A nanobody against a RelE/ParE family toxin

The target is a type II toxin-antitoxin system RelE/ParE family toxin from Coriobacteriales.

Target sequence: MPAPRILPAAYEDILNIADYRIREVGPNSAETITNRLLDTSDLLEETPLIGPLHHDPALQSMGYRKLLCGHYVCIYRIVDDIPIVYRVFHESQNYTADFLWEM

Starting nanobody, numbered sequentially along the chain: QVQLVETGGGLVQPGGSLRLSCTASGFNFSRYAMNWVRQAPGKGLEWLSGISRKGGYISYADSVKGRFTISRDNAKNTLYLQMNSLQPDDTAVYFCARDLSGLISGSVSSLYYWGQGTQVTVSS

Here is the predicted structure of the unmutated complex.
């Protein structure tokens, strides 16, 4: 399987998470969470279907899956056999409406 | 303990070329994005280039785009900077710096692990 592709918006989400962790906890916390997020996304190379289809009916119908990493969720789907990570949200965010609006 | 050691600096004439190397130890090199940064005499730090952990993403500052090429060899724990068409304004101490993660932050303020630097002097 091809390596997962992280879209620019997801890349920016991860960098913003790192920045938040630097401010609120410290650089070691930022390092830990970003490495976990990247390790989690790497799982998609070997096991692209590891994340279940998203529970929201609109996202599910479009093939979006979610993969949990601690308190964060990676929103992805398979396009032409490539796992594509679209966004990374905190689990407490009310992201479904906003994500659908952006599409 | 993260250790980064830069080599390959020196004196070169304008228009010349140099290749810098940075050897890493004390951490898993292949998990982190790496960066080159320089500091000209009397000036602040200037981020030049970064390369993602697997080499799939590369970014350059406008000031060096087209003249400098970053690369890495994860089997040798080594980062490289090929510098071509050097001009006197490229005179600086060049630093290798490890990013916080496998992604390029693109900012000097996010770089916490630095080498000692290597001097590059471009002069006739």
């Amino acid at each position: 399987m091809p390596a997962p592709r992280i879209l620019p918006a997801a890349y920016e989400d991860i960098l913003n998470i790192a920045d938040y962790r630097i401010r609120e906890v410290g650089p070691n916390s930022a390092e830990t969470i970003t490495n976990r997020l990247l390790d989690t996304s790497d799982l998609l190379e070997e096991t692209p279907l590891i994340g279940p289809l998203h529970h929201d009916p609109a996202l599910q119908s479009m093939g979006y899956r979610k993969l949990l990493c601690g308190h964060y969720v990676c929103i992805y789907r398979i396009v032409d056999d490539i796992p594509i990570v679209y966004r990374v949200f905190h689990e407490s965010q009310n992201y479904t409406a906003d994500f659908l609006w952006e599409m | 303990q993260v250790q980064l050691v830069e080599t390959g600096g020196g004196l070169v004439q304008p228009g010349g070329s140099l290749r810098l190397s940075c050897t890493a130890s004390g951490f898993n090199f292949s998990r982190y994005a790496m960066n080159w940064v320089r500091q000209a005499p009397g000036k602040g730090l200037e981020w030049l280039s970064g390369i993602s952990r697997k080499g799939g993403y590369i970014s350059y500052a406008d000031s060096v785009k087209g003249r400098f090429t970053i690369s890495r060899d994860n089997a040798k724990n080594t980062l490289y900077l090929q510098m071509n068409s050097l001009q006197p304004d490229d005179t600086a101490v060049y630093f290798c710096a490890r990013d916080l993660s496998g992604l390029i932050s693109g900012s000097v303020s996010s770089l916490y692990y630095w080498g000692q630097g290597t001097q590059v002097t471009v002069s006739s």

All structures and changes in binding described here are computed predictions, not experimental observations.

The first trial, L100I in the binder's CDR3 loop, ranks about the same as the starting design, which remains the running best. Leucine and isoleucine both rest against target Ile22, so exchanging these isomers appears to preserve a similar hydrophobic contact. Binder Tyr57 also meets target Tyr11, without evident benefit.

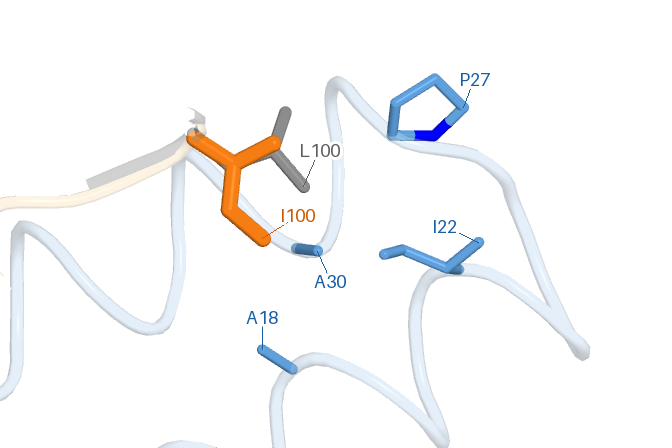
L100I, with the old side chain in gray, the new one in orange, and target Ala18, Ile22, Pro27 and Ala30 in blue. Dashes in these pictures mark polar contacts in a single prediction; the description keeps to bonds found in a majority of the models.

S105Y, also in CDR3, is predicted to strengthen binding and becomes the running best. The serine only grazes target Leu15, whereas the tyrosine lies against target Asp19 and Ile22 and hydrogen-bonds to Asp19. Its longer reach probably outweighs the loss of a hydrogen bond between binder Tyr32 and target Asn35.

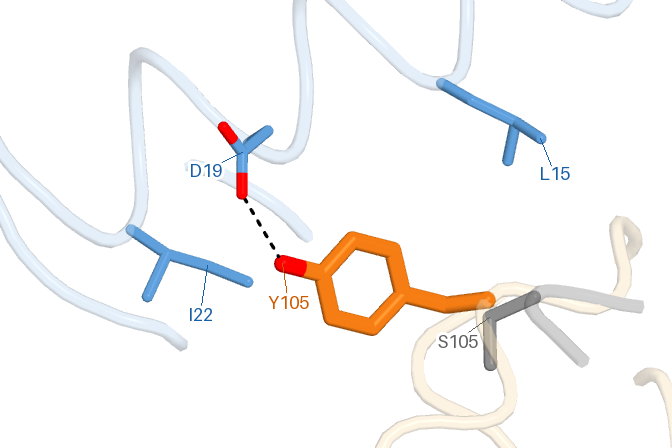
S105Y beside target Leu15, Asp19 and Ile22.

The next trial repeats L100I, now with Tyr105 present. It ranks worse and is dropped. In this background the leucine sits against target Pro27, Ala30 and Glu31, while isoleucine makes only glancing contacts, and binder Lys54 loses a salt bridge to target Glu45. The loop seems to have settled differently, so that a previously neutral substitution carries a cost.

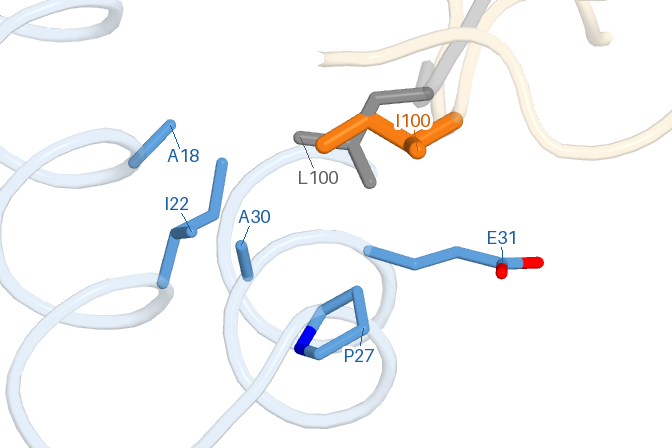
L100I among target Ile22, Pro27, Ala30 and Glu31.

Combining R31N in CDR1 with R53L and Y57M in CDR2 is predicted to weaken binding greatly, and none is kept. In the running best, binder Arg31 and Arg53 form salt bridges with target Asp39 and Asp42, respectively. Arg53 also leans on target Leu38, and binder Tyr57 touches target Tyr11 and hydrogen-bonds to the backbone of target Ile6. The variant cannot be placed reliably on the target. Removing positive charges opposite an acidic patch is a plausible cause, but the three effects cannot be separated.

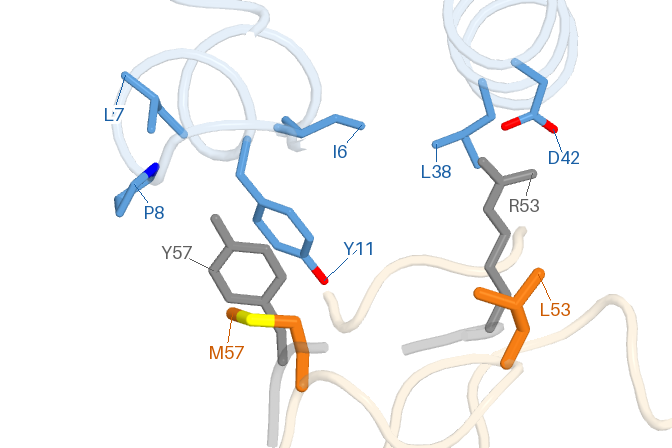
Y57M and R53L with target Ile6, Tyr11, Leu38 and Asp42.

I104R in CDR3 ranks far worse and is discarded. The isoleucine hydrogen-bonds through its backbone to target Tyr11, and with arginine no dependable bound arrangement emerges. Arginine has the same backbone groups, so the difficulty may lie in accommodating its long, charged side chain.

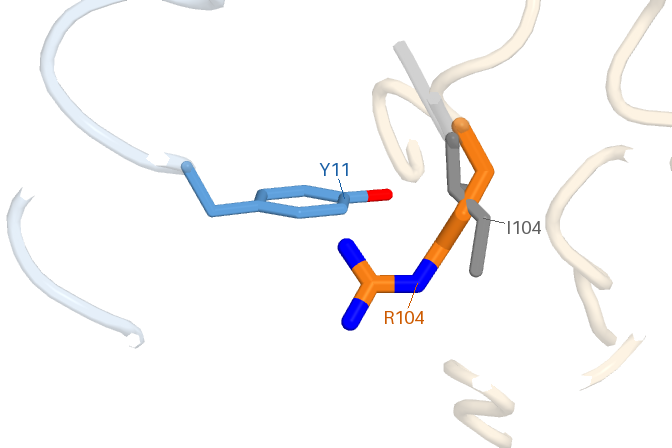
I104R next to target Tyr11.

With Y57L in CDR2, binding is predicted to weaken, so the tyrosine stays. Leucine still contacts target Tyr11, but its side chain cannot form the hydrogen bond to the backbone of target Ile6. Binder Leu100 also slips off target Pro27. Hydrophobic contact alone seems an incomplete replacement for an aromatic ring bearing a hydroxyl.

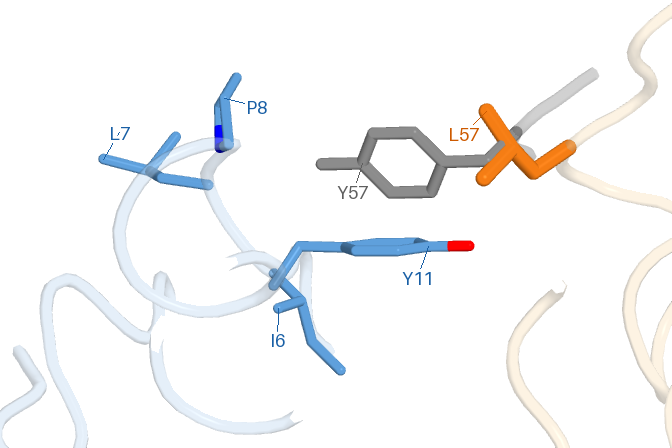
Y57L near target Ile6, Leu7, Pro8 and Tyr11.

S110M, further along CDR3, ranks better and is carried forward. Where serine scarcely reaches target Ile22, methionine settles against both Ile22 and Pro27, and binder Tyr57 adds a contact with target Pro8. Covering that nonpolar patch with a flexible side chain is a likely source of the gain in this background.

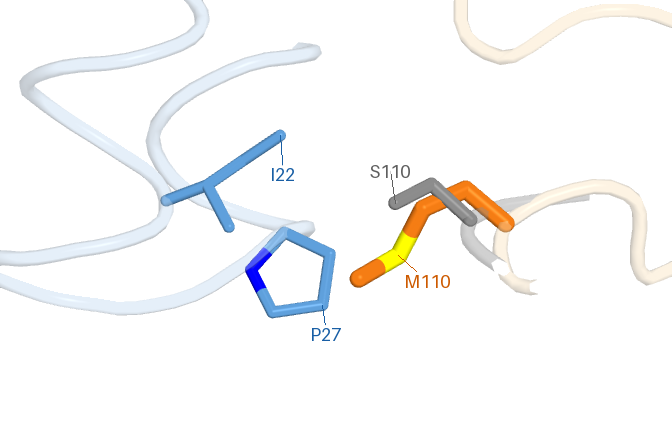
S110M with target Ile22 and Pro27.

The trial pairing S30G in CDR1 with M110T ranks worse, leaving the running best unchanged. Binder position 30 has no lasting contact with the target as either serine or glycine. Threonine at 110 gives up methionine's hold on target Ile22 and Pro27 and merely brushes Ile22. Binder Tyr105 also loses contact with target Ile22, and binder Tyr57 with target Pro8. The thinner packing could be responsible, but so could added flexibility in CDR1.

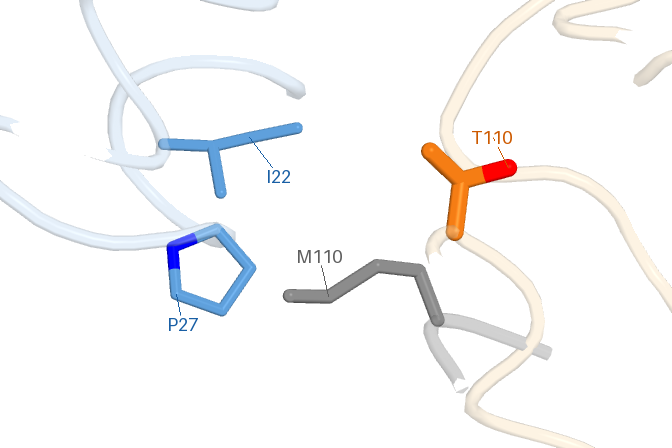
M110T beside target Ile22 and Pro27.

L100F and I104P together are predicted to strengthen binding, and both enter the running best. Phenylalanine keeps leucine's contacts with target Ala30 and Glu31 and trades Pro27 for Ile22. Proline loses the backbone hydrogen bond to target Tyr11 and only skims target Leu15. Elsewhere, binder Arg53 gains a salt bridge to target Asp39, binder Tyr32 loses its hydrogen bond to target Glu31, and binder Tyr57 leaves target Ile6 and Pro8 to touch Leu15 and hydrogen-bond to Glu12. Proline may stiffen CDR3 in a useful shape, though neither substitution can be credited alone.

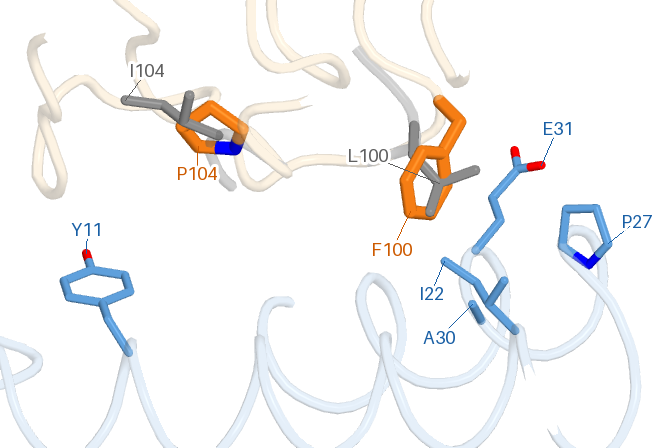
L100F and I104P with target Tyr11, Ile22, Pro27, Ala30 and Glu31.

N28T in CDR1 leaves the ranking essentially unchanged and is not adopted. Neither asparagine nor threonine engages the target consistently, which fits a position outside the interface.

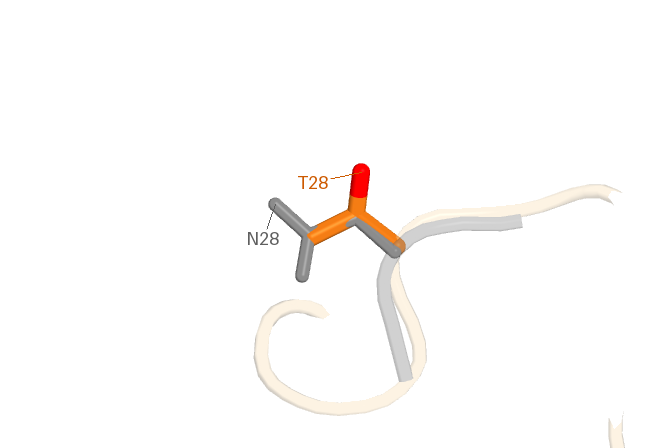
N28T, with no target residue near enough to be drawn.

A trial combining A33G in CDR1 with D99E and F100I in CDR3 ranks better, and all three are retained. Binder positions 33 and 99 make no persistent target contact before or after. Isoleucine at 100 touches target Pro27 and Glu31, where phenylalanine touches Ile22, Ala30 and Glu31. Binder Tyr105 exchanges its hydrogen bond to target Asp19 for one to the backbone of Ala30, and gains contact with target Leu15 and Ala18. Meanwhile, binder Tyr57 loses its bond to target Glu12, and binder Leu103 parts from target Leu38. The benefit may come indirectly from reseating Tyr105, but which substitution causes this is unresolved.

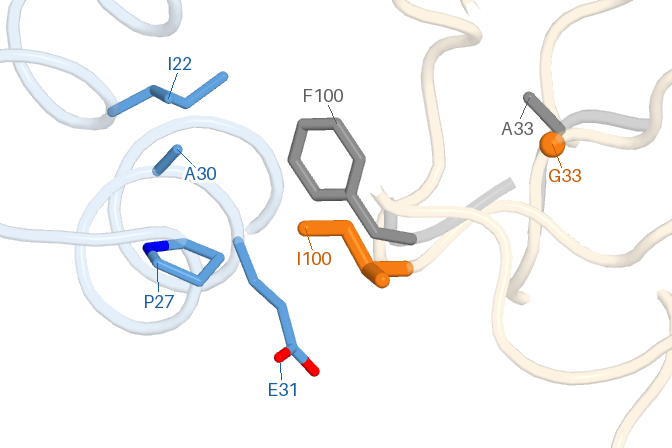
F100I and A33G with target Ile22, Pro27, Ala30 and Glu31.

S101G in CDR3 is predicted to weaken binding sharply, and serine is kept. The serine fits against target Glu31 and Thr34, while glycine has only faint contact with Glu31 and Asn35. Binder Tyr105 loses its hydrogen bond to the backbone of target Ala30, although binder Leu103 regains target Leu38. This small side chain probably both fills space and steadies the loop.

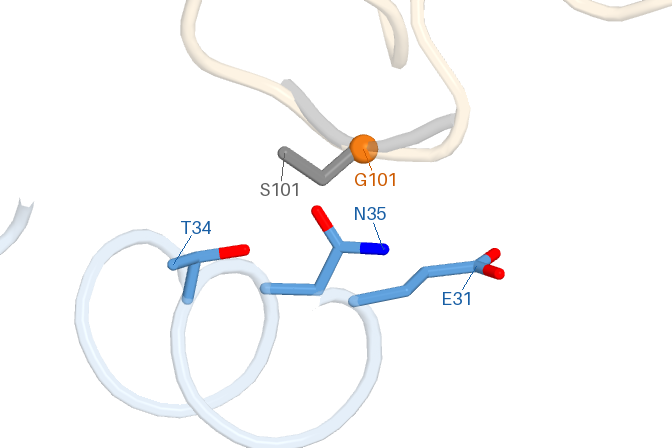
S101G near target Glu31, Thr34 and Asn35.

M110T, this time alone, ranks better and joins the running best. Threonine only brushes target Ile22 and Pro27, which methionine contacts firmly, but binder Tyr105 gains contact with target Ala30 and Thr34. The smaller residue may let the tyrosine settle closer. The earlier trial containing M110T includes S30G and has a different CDR3, and either difference could explain its opposite outcome.

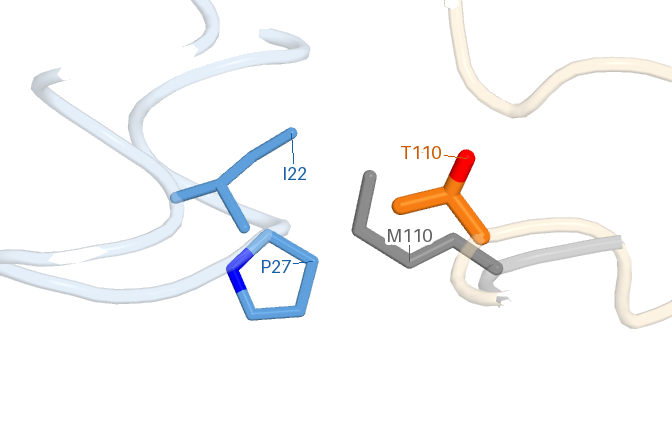
M110T with target Ile22 and Pro27.

G102A in CDR3 ranks worse and is set aside. Both residues hydrogen-bond through the backbone to target Asn35, so the contacts do not explain the result. The loop may need a conformation or a close approach that glycine allows more easily.

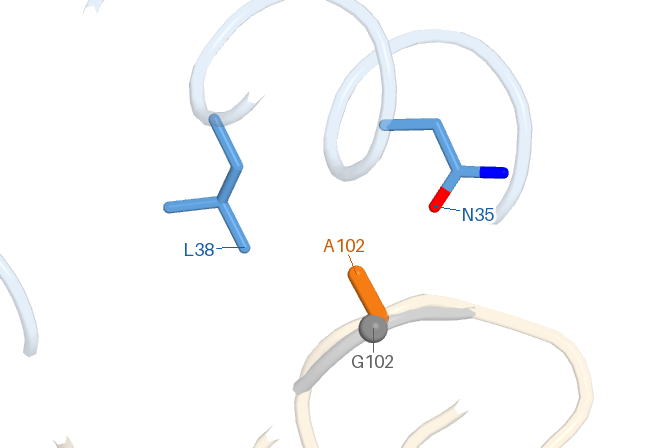
G102A beside target Asn35 and Leu38.

Binding is predicted to weaken with I100M, so isoleucine remains. Methionine touches the same target residues, Pro27 and Glu31, but binder Tyr105 no longer nestles against target Ala30. The stiffer, branched isoleucine may support the tyrosine better in this version of the loop.

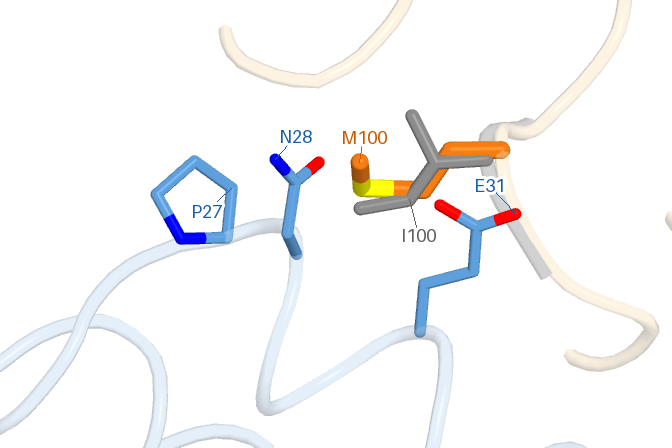
I100M near target Pro27, Asn28 and Glu31.

R31L, Y57N and L103Y, one in each CDR, together rank far worse and are rejected. In the running best, binder Arg31 pairs with target Asp39, binder Tyr57 lies on target Tyr11 and Leu15, and binder Leu103 sits among target Tyr11, Ile14, Leu15 and Thr34. The variant yields no trustworthy model of the complex. Lost charge, lost aromatic contact and crowding at position 103 could each contribute.

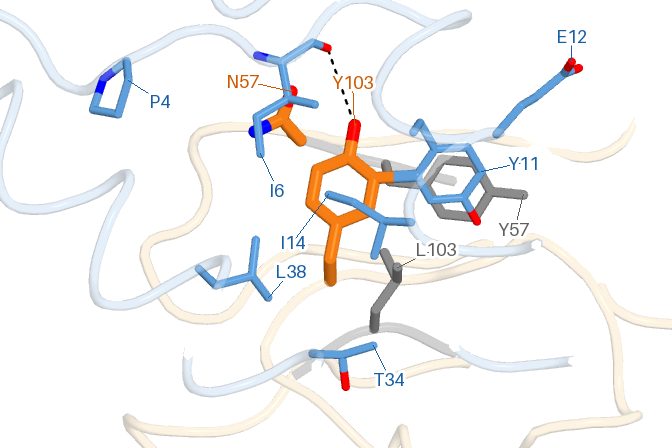
L103Y and Y57N with target Tyr11, Glu12, Ile14, Thr34 and Leu38.

G102E is predicted to weaken binding and is not kept. Glutamate preserves glycine's backbone hydrogen bond to target Asn35 and adds contact with Asn35 and Leu38, but it brings a negative charge close to target Asp39. Binder Arg53 loses both its contact with Leu38 and its salt bridge to Asp39. Repulsion probably contributes, though the result with alanine suggests that even a small side chain is unwelcome here.

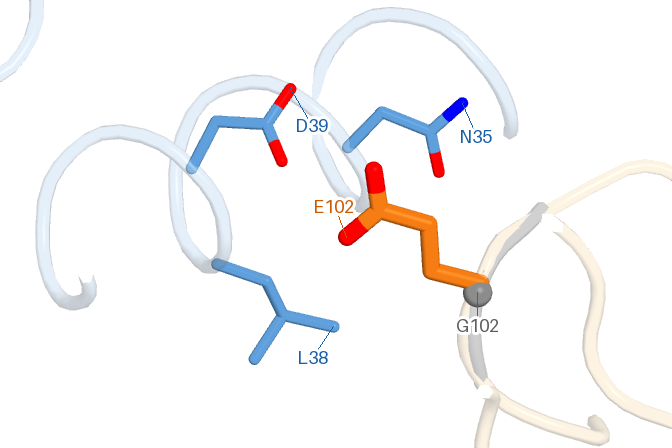
G102E beside target Asn35, Leu38 and Asp39.

The overall best design carries A33G, D99E, L100I, I104P, S105Y and S110T. It ranks far better than the starting nanobody, and its interface is predicted with confidence.

Final sequence: QVQLVETGGGLVQPGGSLRLSCTASGFNFSRYGMNWVRQAPGKGLEWLSGISRKGGYISYADSVKGRFTISRDNAKNTLYLQMNSLQPDDTAVYFCAREISGLPYGSVSTLYYWGQGTQVTVSS

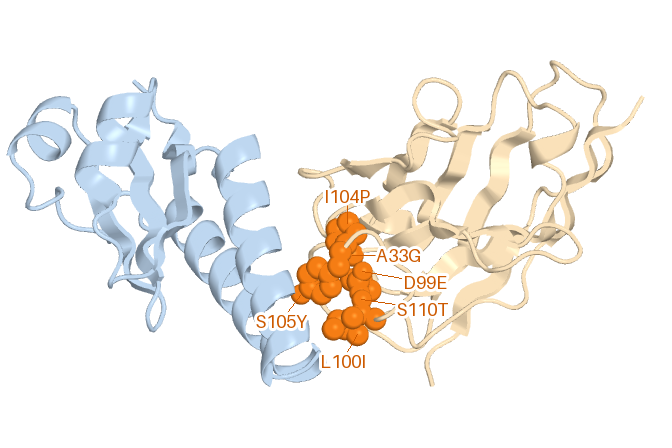
The whole final complex, with the target in pale blue, the binder in pale orange and the side chains that differ from the start as orange spheres.

The predictions favor a binder that meets this helical surface with positive charge at its acidic patch and closely fitted side chains alongside. Binder Arg31, Arg53 and Lys54 supply the charge opposite target Asp39 and Asp42. An aromatic Tyr57 and an aliphatic Leu103 on the binder cover the region around target Tyr11 and Leu15. Binder Tyr105 offers both a broad ring and hydrogen bonding, spanning target Leu15, Ala18, Ile22, Ala30 and Thr34 and bonding to Thr34 and the Ala30 backbone.

Within CDR3, the predictions favor a small serine at 101 and glycine at 102. Position 100 takes a hydrophobic residue whose best shape depends on its neighbors, with isoleucine preferred to methionine in the final loop. Position 110 also appears sensitive to context, with the compact threonine preferred in that loop, and proline is accommodated at 104. The changes to avoid are removing the side chain at 101, adding one at 102, placing arginine at 104, trading Tyr57 for leucine, and combinations that strip away the arginines facing the acidic patch along with Tyr57.